# Designing a minibinder against SarZ

The target is the HTH-type transcriptional regulator SarZ from Eubacteriales.

Target sequence: MEVNEFSMKLNNLLIDTYDVLQQVEEWKVKKNTHLNLTISELHLLEVIGKYGDEGASISDIANDLSFTLPTITVAINKLVKKGYVTKRKSEEDKRMVYVTLTKMGKKVDNVHRYIHLKITREIAKDLEPDEQDALLRGLMKINSFFRQYLNN

Starting binder sequence: SKAEKIKKLLFEKSKKRAEEHGVSEETLQKAIDAIVDDDIELLQEALDDVPDIFPPLLEDFMEIDEEVNN

Computed backbone of the complex, before any changes:
Amino acid sequence: MEVNEFSMKLNNLLIDTYDVLQQVEEWKVKKNTHLNLTISELHLLEVIGKYGDEGASISDIANDLSFTLPTITVAINKLVKKGYVTKRKSEEDKRMVYVTLTKMGKKVDNVHRYIHLKITREIAKDLEPDEQDALLRGLMKINSFFRQYLNN
Amino acid sequence: SKAEKIKKLLFEKSKKRAEEHGVSEETLQKAIDAIVDDDIELLQEALDDVPDIFPPLLEDFMEIDEEVNN
Repeated sequence: MEVNEFSMKLNNLLIDTYDVLQQVEEWKVKKNTHLNLTISELHLLEVIGKYGDEGASISDIANDLSFTLPTITVAINKLVKKGYVTKRKSEEDKRMVYVTLTKMGKKVDNVHRYIHLKITREIAKDLEPDEQDALLRGLMKINSFFRQYLNN
Repeated sequence: SKAEKIKKLLFEKSKKRAEEHGVSEETLQKAIDAIVDDDIELLQEALDDVPDIFPPLLEDFMEIDEEVNN
């Protein structure tokens, strides 16, 4: 396959796969929790969840997602109003705001993690071991390429 | 069966963590059954009771499932 043909096919597949993945994840969470959350909201809950009950500062979340502090603040406030996260001020530095998942936020995040496991296992079943290895190597290279445009 | 083997191994691996979080053995077993049997209704019920141990429980499941099926 020529490089130009490969590049065009890859571009179309990346765009299409990204769009379809977002739709499938959102649909599956809605089906299993009866809640309507966007993929962006689910990823935000996932990032917050990594910090456990200690919570995440707005800075931590912004850095993890490579977004600005105002953008993350707006998104967090929406999730607070929806009942998925709660904010608290640090006793040590009252200018610091920490965010934790509520019980409902933890439930949604756990459903989302389960859905990811199921999707990746189904994909893996359709691939031979050498295809799995080649796919992982290719995706790692693609991931590294895009990460050079981010601050990690 | 493979499912029962996985459940047994997962229970033993998760038992101390569940105890540390105040999760009864009955509640832990319910979460394990939901994951291994892919029981959506049971999963939704179990998640109300085990929000903090569920992520590491899934990680342990993936390791055990791979070992048993490989």

Every structure and binding outcome here is a computed prediction, with no measurement behind it.

1. Incorporating Leu47 to Gln, Phe54 to Gln and Phe61 to Met into the binder is predicted to reduce affinity. Helix 3 gives up hydrophobic surface, but neither this candidate nor the starting design docks reliably, so contacts cannot explain the decline. The starting design remains the current lead.

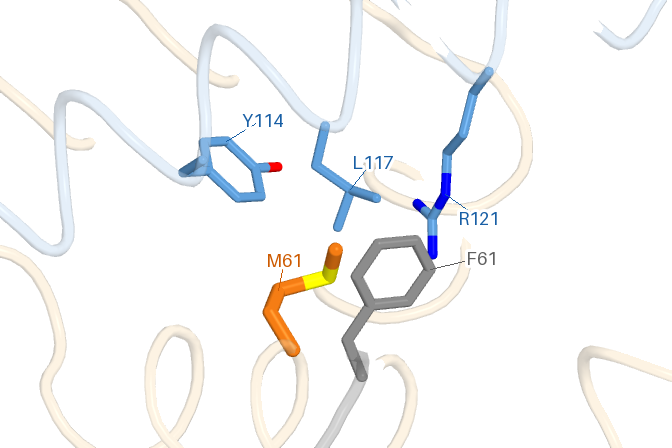
Phe61 to Met near target Tyr114, Leu117 and Arg121, with the old binder overlaid on the new pose (old side chain gray, new orange, target residues blue). Each close-up shows one of several predicted models, with close polar atoms joined by dashes; only those that persist from model to model count as bonds in the text.

2. Following Phe54 to Met and Pro55 to Met, the binder is expected to bind more weakly. Two rings in helix 3 become flexible chains. There is still no dependable pose from which to read a cause, and both mutations are dropped.

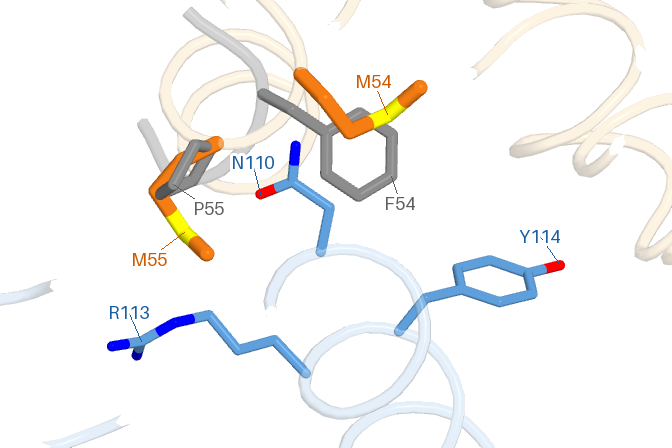
Phe54 to Met and Pro55 to Met, with target Asn110, Arg113 and Tyr114.

3. The candidate carrying Glu41 to Arg and Gln44 to Phe is predicted to bind more strongly than the current lead, and replaces it. A defined pose emerges. Binder Phe44 nestles against target Thr33, Leu35, Met104, Lys107, Val108 and Val111, and makes a backbone hydrogen bond to Lys107. Binder Arg41 hydrogen-bonds to target His34 and the Lys31 backbone. An aromatic ring plausibly suits this largely nonpolar patch better than glutamine, although either mutation could be responsible.

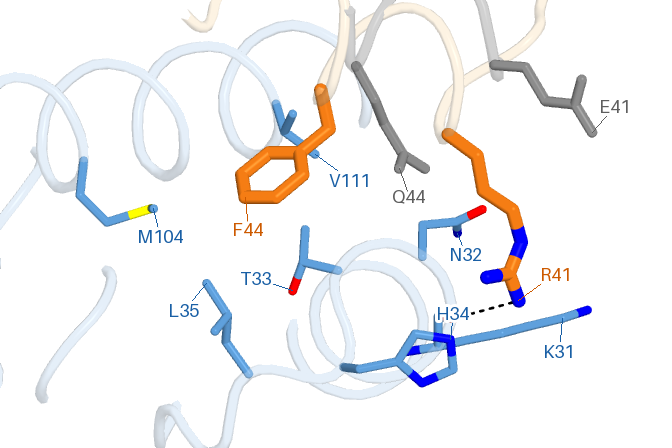
Glu41 to Arg and Gln44 to Phe, with target Lys31, His34, Met104 and Val111.

4. As a result of Asp38 to Arg, Phe44 to Tyr and Asp49 to Trp, computed affinity decreases sharply. The binder can no longer be placed reliably. In the current lead, loop residue Asp38 hydrogen-bonds to target Tyr114 and rests against Lys118, while binder Asp49 makes a backbone hydrogen bond to target Lys103. Removing two acids and adding arginine may be unfavorable beside these lysines.

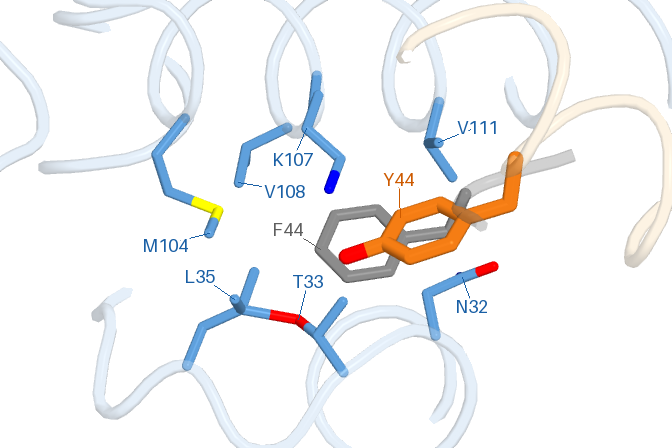
Phe44 to Tyr, with target Thr33, Lys107, Val108 and Val111.

5. In this model, Arg41 to Glu and Phe44 to Ser appear to leave the binder worse at binding. Its pose becomes uncertain. Serine is probably too small and polar to cover target Val108 and Val111, and glutamate cannot donate arginine's hydrogen bond to the target's Lys31 backbone.

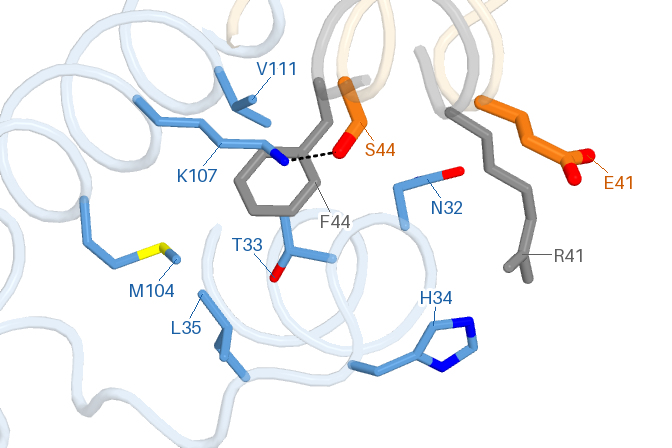
Arg41 to Glu and Phe44 to Ser, with target Thr33, His34 and Val111.

6. Incorporating Phe11 to Leu, Ile35 to Met and Glu66 to Lys is predicted to boost affinity, and all three carry forward. Met35, in helix 2, keeps isoleucine's backbone hydrogen bond to target Tyr114 and adds packing against it. Binder Ile40, Leu47 and Leu58 gain contacts with target Ile115, Val111 and Arg113, respectively, while Phe44 loses target Met104. Positions 11 and 66 make no lasting target contact, so Met35 is the likeliest contributor, though it is not tested alone.

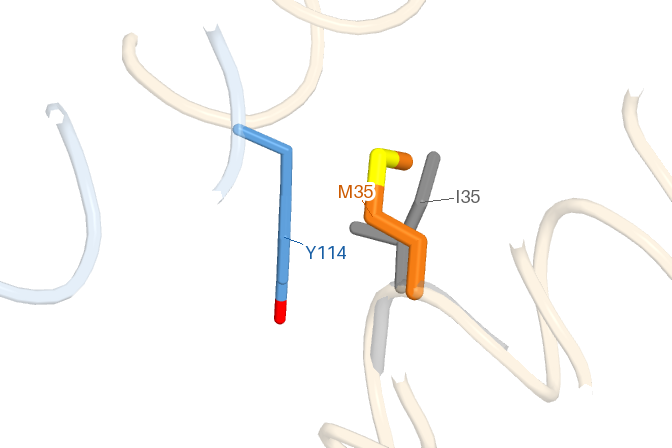
Ile35 to Met, with target Tyr114.

7. Following Ile40 to Phe, Arg41 to Glu and Phe61 to Tyr, the binder is expected to bind far more weakly. No trustworthy pose remains. Binder Ile40 fits among target Asn32, Tyr114 and Ile115, where phenylalanine may be too bulky. Losing Arg41's hydrogen bond to target Lys31 could also matter.

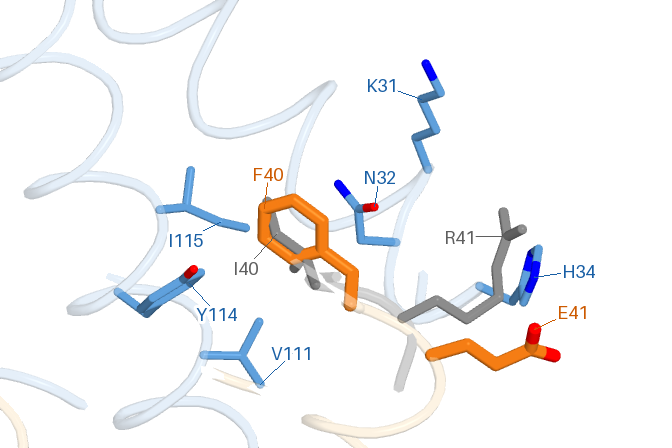
Ile40 to Phe and Arg41 to Glu, with target Lys31, Asn32, Tyr114 and Ile115.

8. The candidate with Phe44 to His and Asp52 to Ser is predicted to bind much less strongly than the current lead. It has no clear docking position. Histidine is more polar than phenylalanine and probably matches the target's valines poorly, while serine cannot preserve Asp52's salt bridge to target Lys106.

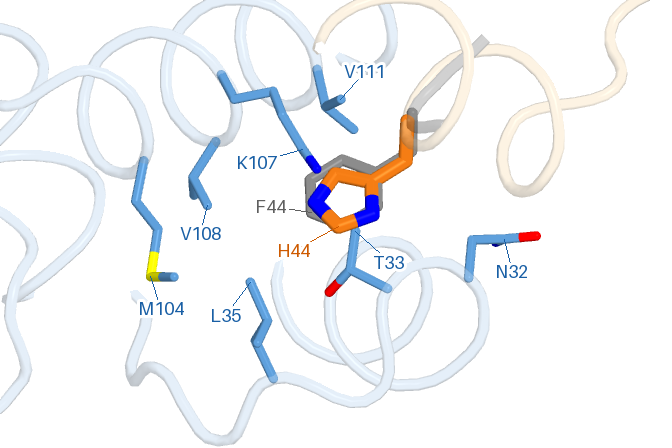
Phe44 to His, with target Thr33, Lys107, Val108 and Val111.

9. With Leu43 to Ile, Leu47 to Phe and Phe61 to Tyr, computed affinity roughly holds, and the current lead stays. Ile43 retains leucine's packing against target Tyr114. Phe47 only grazes target Lys107, whereas leucine rests against Lys107, Asn110 and Val111. Binder position 61, previously without a stable contact, now hydrogen-bonds to target Lys118, so gains and losses may cancel.

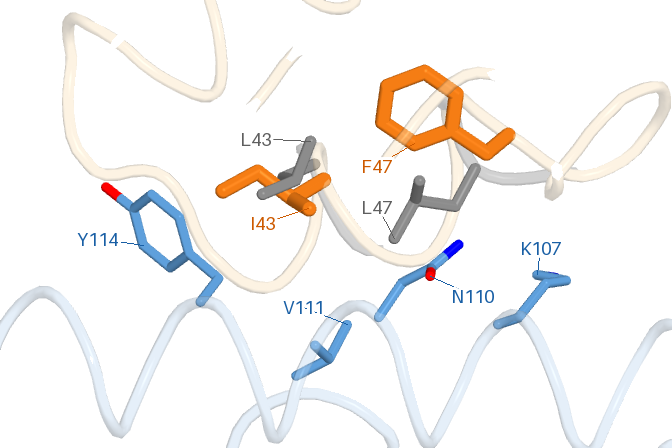
Leu43 to Ile and Leu47 to Phe, with target Lys107, Asn110, Val111 and Tyr114.

10. In this model, Asp38 to Leu, Phe54 to Lys and Leu58 to Phe appear to leave the binder far worse at binding. Leu38 lies against target Tyr114, Leu117 and Lys118 but forfeits aspartate's hydrogen bond to Tyr114 and salt bridge to Lys118. Lys54 pairs with the binder's own Asp53, abandoning phenylalanine's packing on target Asn110 and Tyr114. Phe58 loses leucine's contact with target Leu117. The new packing apparently cannot repay these losses.

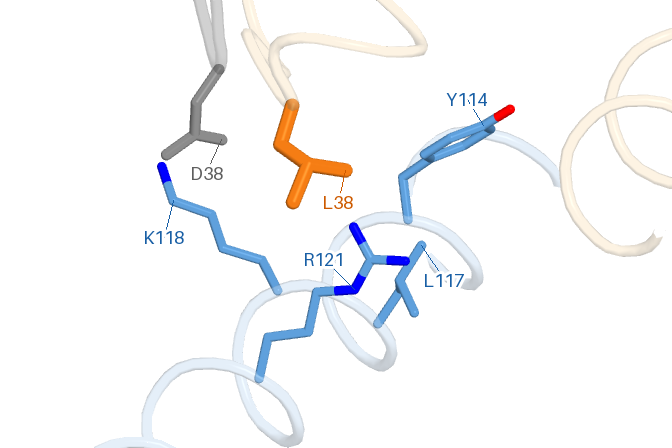
Asp38 to Leu, with target Tyr114, Leu117, Lys118 and Arg121.

11. Incorporating Arg41 to Trp and Glu45 to Tyr is predicted to reduce affinity greatly. The complex becomes ill-defined. In the current lead, Arg41 bonds to the backbone of target Lys31, and Glu45 merely brushes target Lys107. Two large rings may be hard to accommodate, but these sparse contacts do not explain so large a loss.

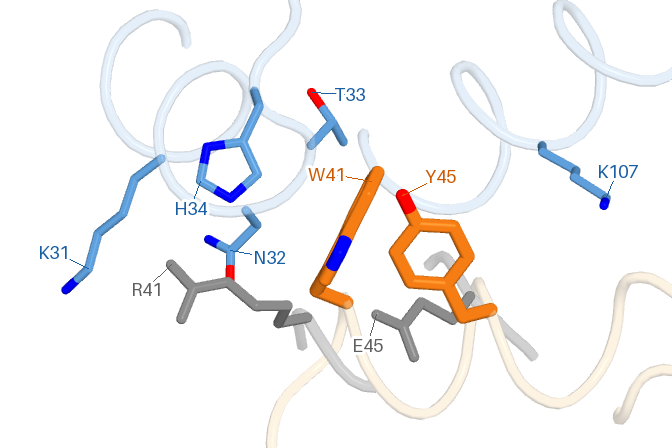
Arg41 to Trp and Glu45 to Tyr, with target Lys31, His34 and Lys107.

12. Following Leu43 to Gln and Glu45 to Asp, the binder is expected to bind much more weakly. It no longer docks convincingly. Glutamine puts a polar amide where leucine meets target Tyr114, and aspartate favors helices less than glutamate, so both packing and helix 3 may suffer.

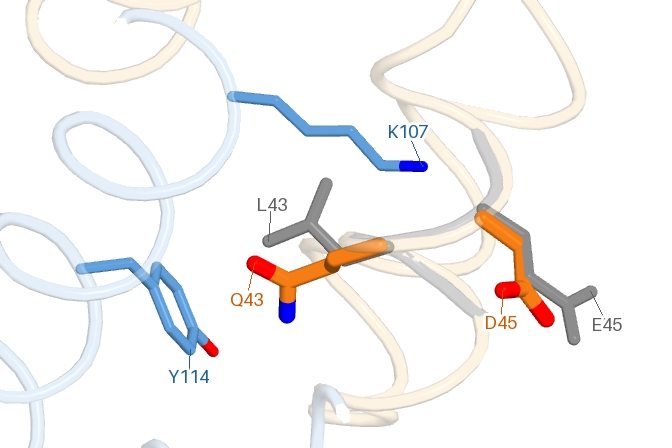
Leu43 to Gln and Glu45 to Asp, with target Lys107 and Tyr114.

13. The candidate combining Phe44 to Tyr, Glu45 to Leu and Pro51 to Lys is predicted to bind less strongly than the current lead. Tyr44 keeps phenylalanine's packing partners but loses the backbone hydrogen bond to target Lys107, which binder position 45 still only skims. Lys51 retains the backbone bond to target Asn110 and reaches target Lys103, while binder Asp48 loses its backbone bond to that lysine. The lost bonds, or a hydroxyl in nonpolar surroundings, may account for the decline.

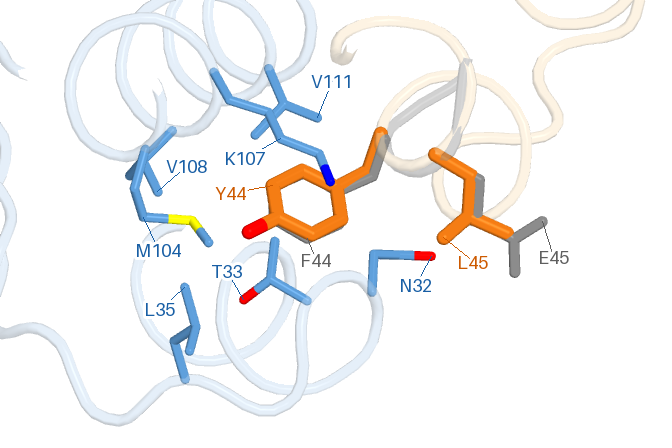
Phe44 to Tyr and Glu45 to Leu, with target Thr33, Lys107, Val108 and Val111.

14. As a result of Ile40 to Ala, Arg41 to Met and Leu58 to Tyr, computed affinity falls steeply. Position 40 exchanges target Ile115 for Val111, Met41 trades arginine's hydrogen bond for packing on target Thr33 and Met104, and position 58 loses target Arg113. The binder shifts, and its Met35 and Asp38 lose their hydrogen bonds to target Tyr114, suggesting a poorer fit around that tyrosine.

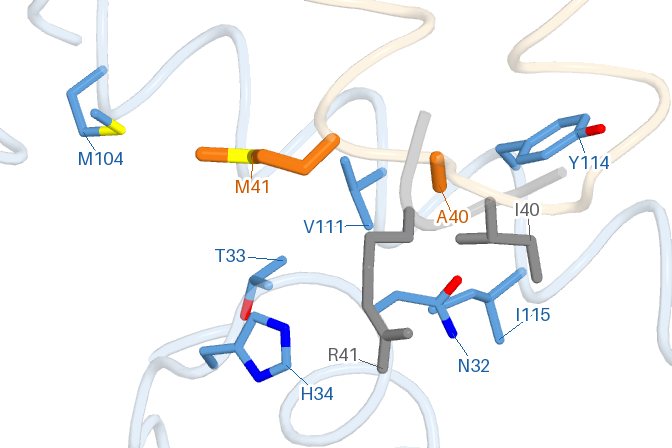
Ile40 to Ala and Arg41 to Met, with target Thr33, Met104, Tyr114 and Ile115.

15. In this model, Pro51 to Asn and Val68 to Leu appear to leave the binder far better at binding, and this candidate becomes the current lead. Pro51 offers only a backbone hydrogen bond to target Asn110. Asn51 keeps it, adds hydrogen bonds to target Asn110 and the backbones of Lys103 and Lys107, and lies against Lys106 and Lys107. An amide can both donate and accept hydrogen bonds, and removing proline may also steady helix 3. Position 68 makes no persistent target contact, so Asn51 probably matters more, although the pair is never separated.

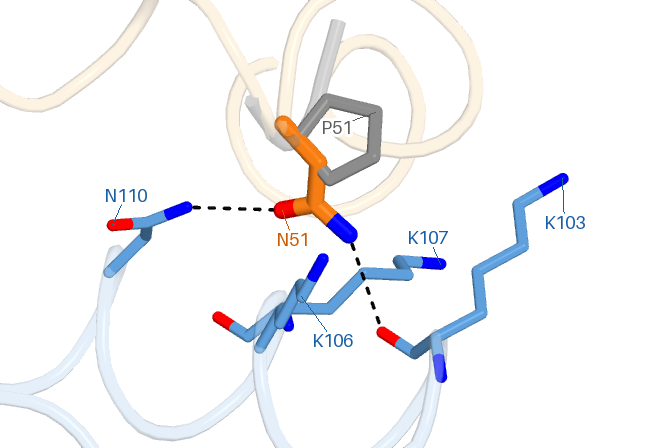
Pro51 to Asn, with target Lys103, Lys106, Lys107 and Asn110.

16. Incorporating Leu47 to Pro and Asp65 to Arg is predicted to lower affinity. Proline gives up leucine's packing against target Lys107, Asn110 and Val111 and may distort helix 3; binder Asn51 also loses its hold on target Lys107. Arg65 replaces a salt bridge to target Arg121 with a probably repulsive positive charge near Arg121 and Lys125.

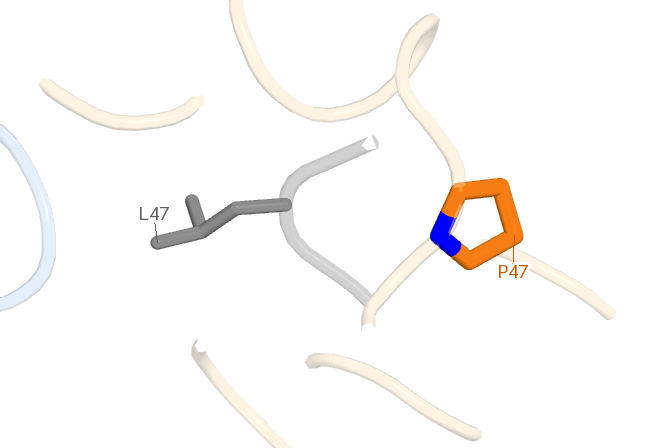
Leu47 to Pro, with the old binder overlaid on the new pose and no target residue near enough to draw.

17. Following Asp48 to Arg and Asn51 to Tyr, the binder is expected to bind far more weakly. No reliable pose survives. Binder Asp48 contacts target Lys103 and forms a salt bridge with Lys107, so arginine there probably meets repulsion. Bulky tyrosine is also unlikely to reproduce Asn51's compact hydrogen-bond network.

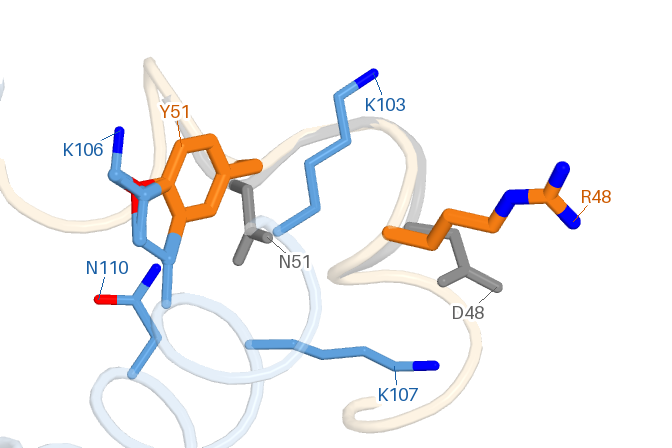
Asp48 to Arg and Asn51 to Tyr, with target Lys103, Lys106, Lys107 and Asn110.

The best design overall is candidate 15, predicted to bind far better than the starting design and with a confidently modelled interface. It carries Phe11 to Leu, Ile35 to Met, Glu41 to Arg, Gln44 to Phe, Pro51 to Asn, Glu66 to Lys and Val68 to Leu.

Final binder sequence: SKAEKIKKLLLEKSKKRAEEHGVSEETLQKAIDAMVDDDIRLLFEALDDVNDIFPPLLEDFMEIDKELNN

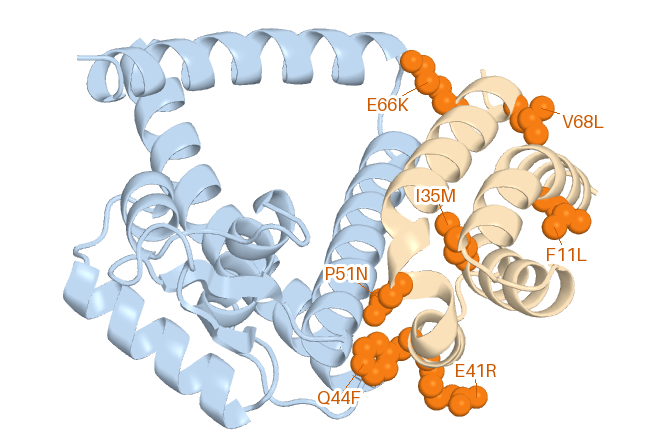
The final complex, with the target pale blue, the binder pale orange and side chains that differ from the start as orange spheres.

Against SarZ, the predictions favor a hydrophobic face on binder helix 3, supported by polar contacts. Because mutations always come in groups, individual preferences are inferences. Phenylalanine at binder position 44 covers target Val108 and Val111, with Leu47 alongside. Binder Met35, Ile40, Leu43, Phe54 and Leu58 surround target Tyr114 with nonpolar side chains, and isoleucine appears tolerable at 43.

The predictions also favor a small amide at binder position 51 and acids facing the target's basic residues: binder Asp48, Asp52 and Asp65 pair with target Lys107, Lys106 and Arg121, respectively, while Asp38 hydrogen-bonds to target Tyr114 beside Lys118. Binder Arg41 is not among the final contacts, yet every candidate replacing it fares worse. The changes to avoid, on these predictions, are positive charge at 38, 48 or 65, more polar side chains at 43, 44 or 54, a large change of size at 40, and proline at 47 or 51.